Designing a minibinder against a staphylococcal SGNH/GDSL hydrolase

A phenylalanine one residue from the end of the target chain marks this site, where a helix, a loop and a strand of the starting binder converge. The target is an SGNH/GDSL hydrolase family protein from Staphylococcus, possibly a single domain of it, and the binder has 83 residues. All structures and binding effects here are model predictions, not experimental findings.

Target sequence: MKKNYYDLLICQLSTNDSRFKKALGEISLDYDLENFNIETTIGAMEYIISYAKNTWNTPVLFYTCIRKSDPYYEHLINVLYKLKDKWDIEILDVWNNPEANELKKYDNTLFADDAHPTLKGYRYVYFPLFKEKIKCIFS

Starting binder: EEEEEEVEIDVGGNEFRVRIYRDDNRPIVEPFVLLMAELADYLRDQGFAGRSLVVIFNFDVRRRGRDVDVPVVLDLNVRRRRR

Backbone model:
Amino acid sequence: MKKNYYDLLICQLSTNDSRFKKALGEISLDYDLENFNIETTIGAMEYIISYAKNTWNTPVLFYTCIRKSDPYYEHLINVLYKLKDKWDIEILDVWNNPEANELKKYDNTLFADDAHPTLKGYRYVYFPLFKEKIKCIFS
Amino acid sequence: EEEEEEVEIDVGGNEFRVRIYRDDNRPIVEPFVLLMAELADYLRDQGFAGRSLVVIFNFDVRRRGRDVDVPVVLDLNVRRRRR
């Protein structure tokens, strides 16, 4: 049986771990899967990146989400940019996208609450950004 | 703790396989999967037929006054158009 092969892995940067009190962790000094503490948020992120790069030889795109102000999430975004330096991952930073945030501010049908897009939110906020970024990655 | 159940959602023929924890989460995820079909169509129009993507994400939904995570793994294959 052939190994699975993917041209792109897309991962959401989620805050669910902070809600469930998972330890944040830290970026490892090495690149081996066995050295990442997957019981921590950052260790799990690094595991996913390393697995995709070393097993599938696949680029990795993390995307951030529009949500209420949250210092934990802001810290994770900073970690994500450090992981870009270490692993050369791609980032689609919706959290810091001014057009996306303006849409949320002026159209209350796009999000069901501070963190959840409605179907319209996905269609009109997230997916245009995905289309452009994925096209760039594949080109 | 929990066993992952794979529920296949077929949009555009064989373009998608979706893994979710429980089948009762399918109505929450299915509209997003249908939007991913639009992404597949776009990528096909851009000349990327034959590419495969995997998307790992969580829906964070509110049910009966509490937050519920719905973890999703979506395999997307950009197929050639059928005539």

The binder's first helix lies along target residues L119 to F138, while its third strand pairs with the target's backbone from D7 to Q12. Every substitution is in the binder, and each design is built on and compared with the working design, the best so far.

Design 1. L53->M alters a third-strand leucine that rests against target L8, I134 and F138. The predicted rank is about the same, so the starting sequence remains the working design. Methionine reaches the same partners, suggesting that this hydrophobic patch accepts either flexible, nonpolar side chain.

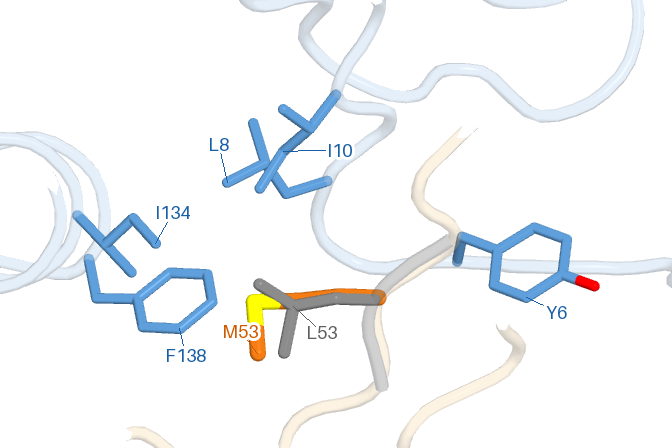
L53->M near target Y6, L8, I10, I134 and F138, with the old side chain gray, the new one orange and target residues blue. Throughout, dashed lines are the polar contacts of just the one model drawn; the text counts only contacts that most of the models share.

Design 2. L43->N replaces a helix leucine touching target I134 and F138. Predicted affinity is far lower, and the substitution is dropped. The model finds no reliable placement for the binder, probably because a polar amide is a poor partner for these nonpolar side chains.

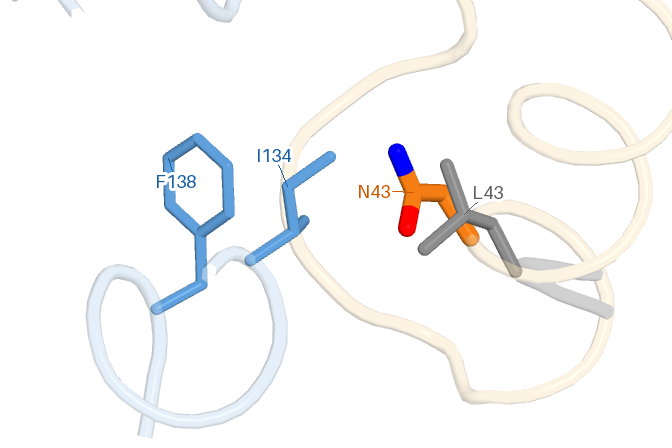
L43->N beside target I134 and F138.

Design 3. P31->R changes a proline early in the helix that contacts target L119. This is predicted to be helpful and becomes the working design. Arginine still lies against L119, while binder D60 and D69 lose their salt bridges to target R19. These contacts do not explain the gain.

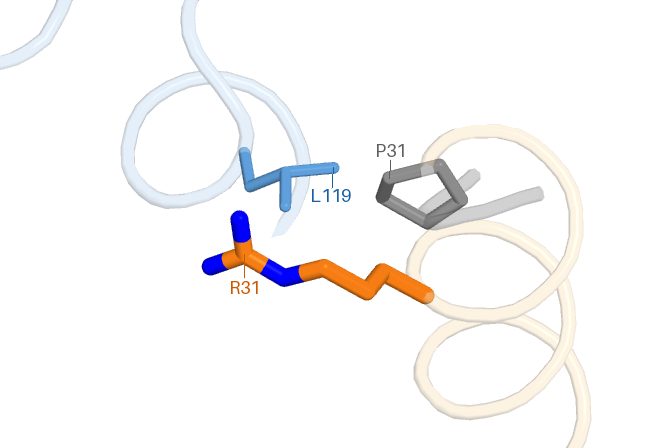
P31->R next to target L119.

Design 4. V54->L enlarges a strand residue whose side chain meets target Y6, L9 and W56 and whose backbone pairs with L8 and I10. It scores above the working design and is carried forward. The partners are unchanged, so leucine's extra reach likely fills the space among them better.

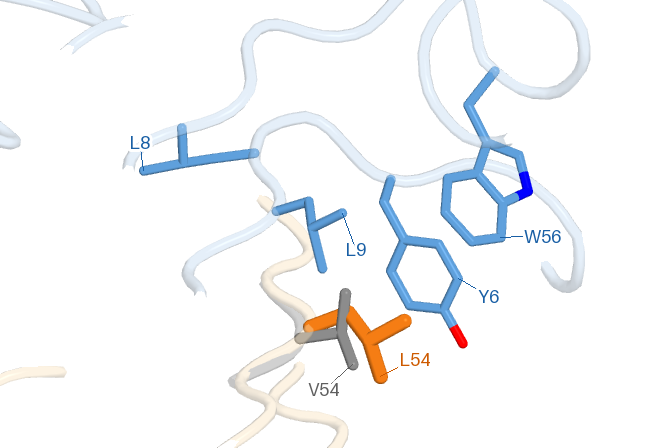
V54->L among target Y6, L8, L9 and W56.

Design 5. S52->L + L53->Y + L54->F rewrites the paired strand. S52 touches target Y6 and bonds through its backbone to D7 and L8, L53 contacts L8 and F138, and L54 sits among Y6, L9 and W56. The combination ranks far worse and is discarded. The binder shifts, with Y53 taking over the former contacts of L54, and L52 and F54 both meeting target I10. The strand appears to slip out of register, though no single substitution can be blamed.

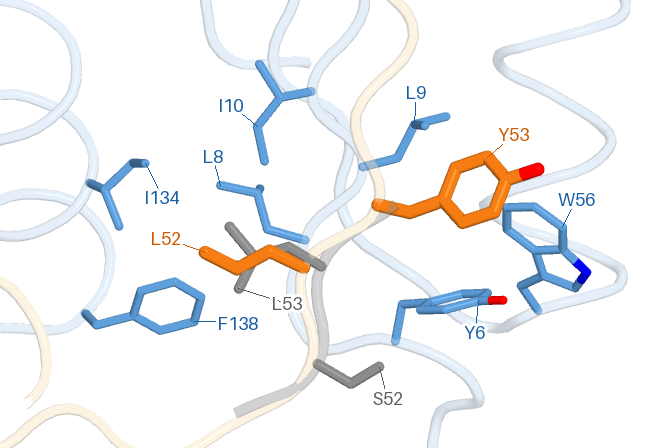
L53->Y and S52->L with target Y6, L8, L9, I10, W56, I134 and F138.

Design 6. Y42->F removes the hydroxyl from a helix tyrosine lying against target K131. The change is predicted to be harmless but brings no gain, and Y42 stays. Phenylalanine keeps the lysine contact, so the ring seems sufficient in this pose.

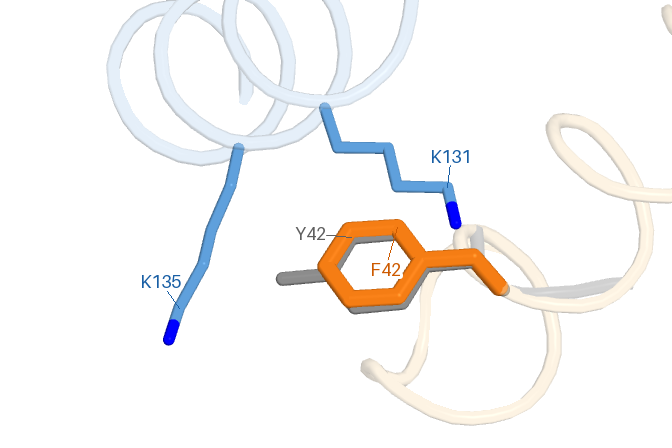
Y42->F near target K131 and K135.

Design 7. Q46->Y + N58->H + R62->V changes a helix residue hydrogen-bonded to target K135, a strand residue bonded to Q12 and S14, and another touching A112. Together they are predicted to diminish binding sharply, and none is kept. Y46 and H58 stay in contact but lose the hydrogen bonds to K135 and S14 respectively, and V62 has no lasting partner. Any of these losses could contribute.

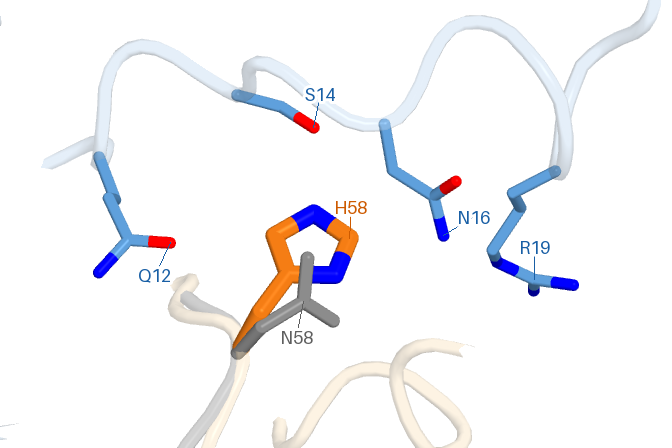
N58->H with target Q12, S14, N16 and R19.

Design 8. S52->R puts a long, charged side chain where serine touches target Y6 and pairs with D7 and L8. It scores far below the working design, which stands. Arginine holds on to Y6 and D7, but the backbone bond to L8 disappears, as does binder F32's contact with target L119. A bulky residue here may disturb the strand pairing.

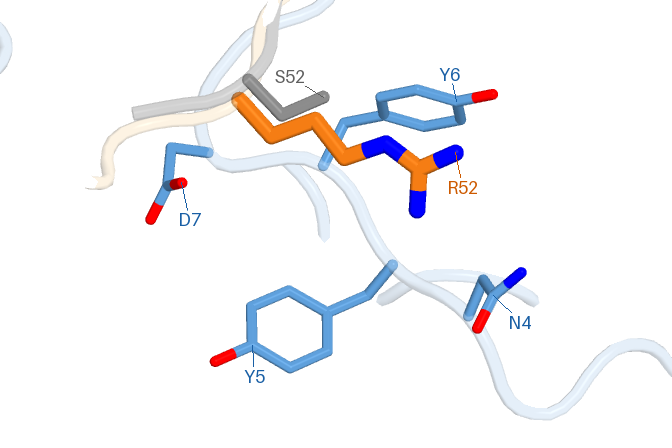
S52->R alongside target N4, Y5, Y6 and D7.

Design 9. L54->A shortens the side chain that meets target Y6, L9 and W56. Predicted affinity is lower, so leucine is retained. Alanine preserves the backbone pairing but reaches only Y6. The order of leucine, then valine, then alanine suggests that filling this hydrophobic space matters.

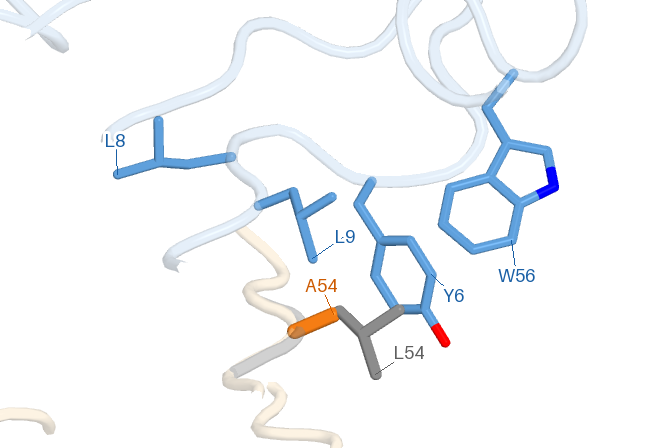
L54->A with target Y6, L8, L9 and W56.

Design 10. F48->L alters the loop after the helix, where the ring contacts target K135 and F138. The substitution is predicted to be very harmful and is set aside. Leucine touches F138 but not K135, and binder F32 again leaves target L119. The broad ring may help seat the end of the helix.

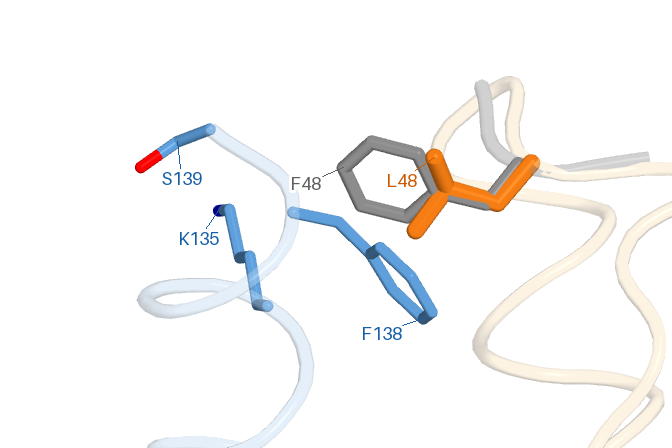
F48->L near target K135, F138 and S139.

Design 11. M36->L swaps a helix methionine that leans on target F127. The design ranks far worse, and methionine stays. Leucine also touches F127, so the contacts offer no explanation, although a branched side chain might fit less easily.

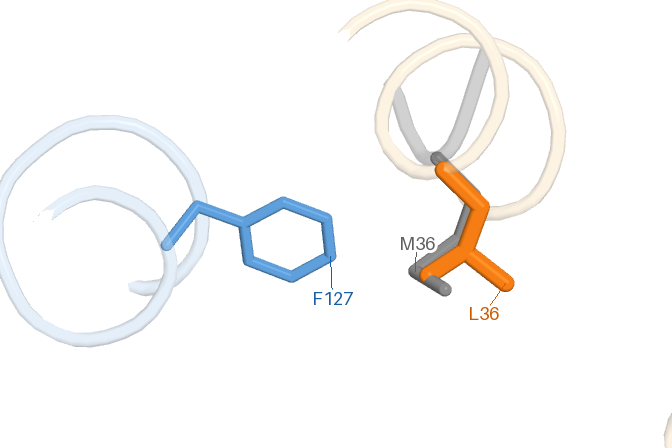
M36->L against target F127.

Design 12. L39->V + F59->Y + D60->V changes a helix residue touching target K131 and strand residues touching Y122 and H116, respectively. The set is predicted to boost binding and becomes the working design. V39 now meets target F127, V60 lies against R19 and F20, and Y59 has no consistent partner. Binder F32 trades target L119 and F127 for Y63, while R31 and L35 gain Y122. New nonpolar packing may account for the gain, but credit cannot be divided among the substitutions.

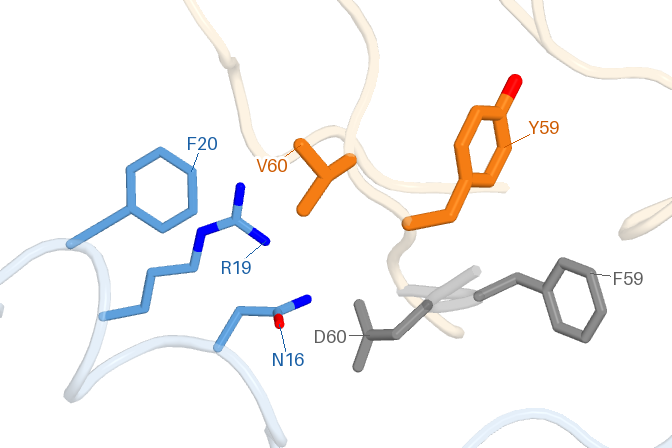
D60->V and F59->Y with target N16, R19 and F20, the old binder overlaid on the new pose.

Design 13. L35->F enlarges a helix residue set among target Y122, Y126 and F127. Predicted affinity falls steeply, and the design is rejected. The ring adds target F130, but the binder loses contacts with Y63 (from F32), K135 (from L43) and I134 (from L53). The extra bulk may push the helix away from its other partners.

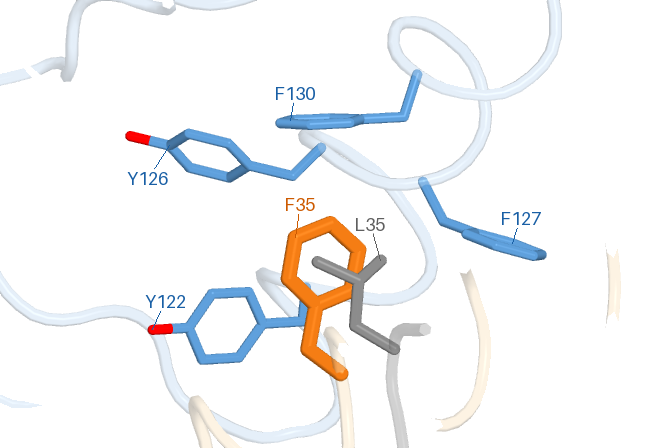
L35->F among target Y122, Y126, F127 and F130.

Design 14. V39->A trims the helix residue that contacts target F127. This scores far below the working design, so valine remains. Alanine still touches F127, but binder L35 loses target Y126 and M36 loses F130. A methyl group is probably too small to support the surrounding packing.

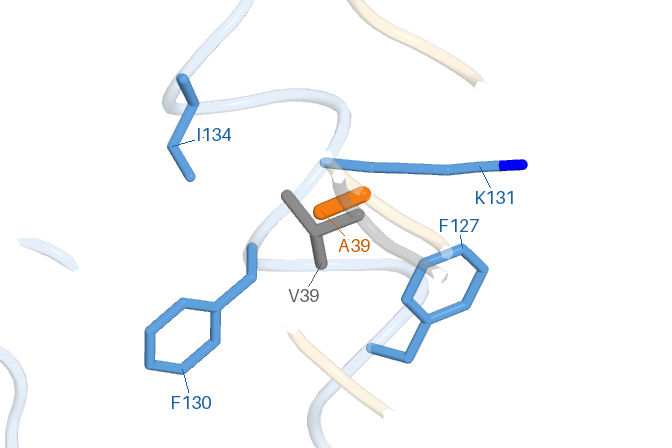
V39->A with target F127, F130, K131 and I134.

Design 15. F57->P replaces a strand residue resting on target Q12. A large loss of binding is predicted, and phenylalanine is kept. Proline only grazes Q12 and Y63, and binder V60 loses target R19. Proline lacks both the broad ring and a backbone NH, and likely distorts the strand.

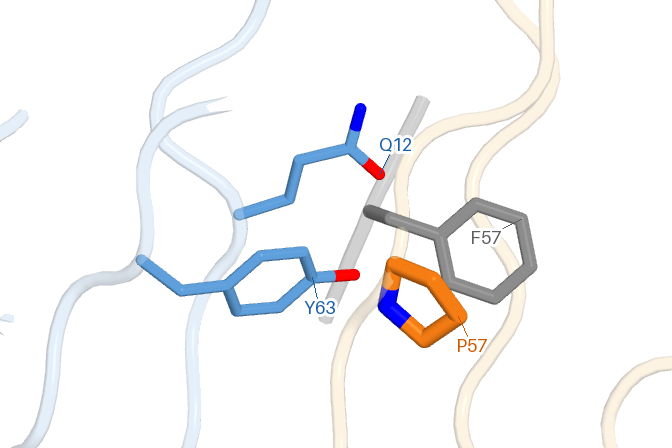
F57->P near target Q12 and Y63.

Design 16. Y42->F returns on the newer working design, where the tyrosine touches target K131 and K135 and hydrogen-bonds to E132. Here it ranks far worse and is not adopted. Phenylalanine keeps both lysines and adds F127, but cannot bond to E132. Unlike in design 6, the hydroxyl has a partner to lose, which plausibly explains the difference.

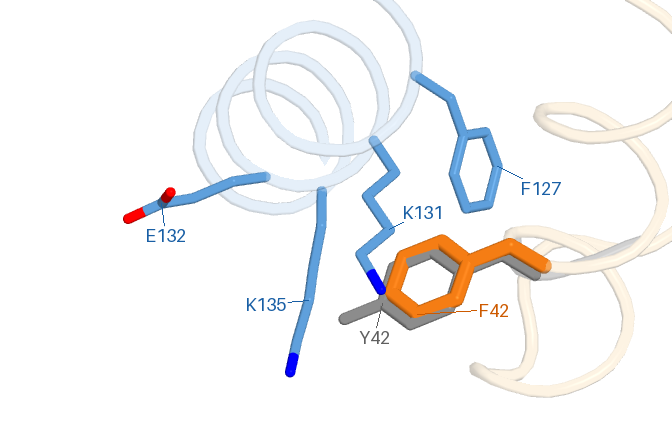
Y42->F with target F127, K131, E132 and K135.

Design 17. E6->G changes a first-strand glutamate that only brushes target M1. It is predicted to be strongly harmful, leaving the working design unchanged. Glycine makes no stable contact, and binder D75 loses target K3. Such small changes hardly explain the drop, but glycine may destabilize the binder's own sheet.

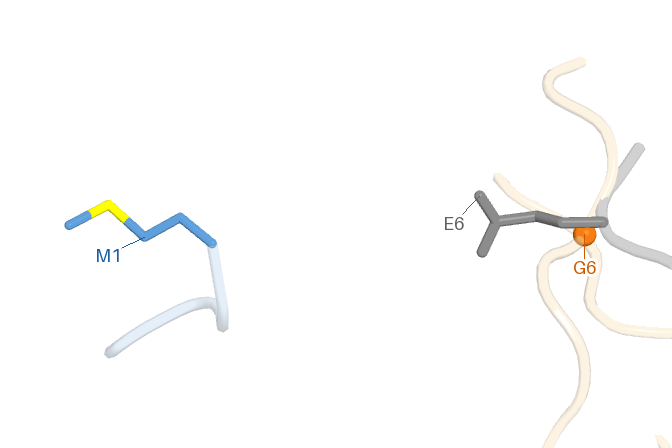
E6->G near target M1.

The best overall is design 12, which carries P31->R + L39->V + V54->L + F59->Y + D60->V. It ranks far better than the start, and its interface is predicted with confidence.

Final binder: EEEEEEVEIDVGGNEFRVRIYRDDNRPIVERFVLLMAEVADYLRDQGFAGRSLLVIFNYVVRRRGRDVDVPVVLDLNVRRRRR

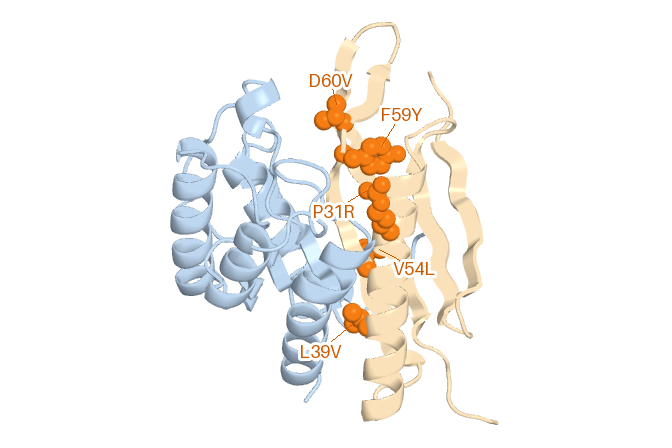
The final complex, with the target pale blue, the binder pale orange and side chains that differ from the start as orange spheres.

The predictions favor a binder strand paired in register with target D7 to Q12. It needs a small residue at 52, leucine or methionine at 53 facing target L8, I134 and F138, leucine at 54 facing Y6, L9 and W56, and phenylalanine rather than proline at 57.

On the helix, they favor closely sized nonpolar side chains: L35, M36 and V39 against the target's aromatic stretch from Y122 to F130, and L43 with the loop's F48 around F138. At the edges, they favor binder R31 by target L119 and Y42 where it can reach E132. V60 beside target R19 and F20 is supported only as part of a combination.

The changes to avoid, by these predictions, are a polar residue at 43, extra bulk at 35 or 52, alanine at 39 or 54, leucine at 36 or 48, and glycine at 6. A substitution that looks neutral in one design deserves rechecking once the surrounding interface changes.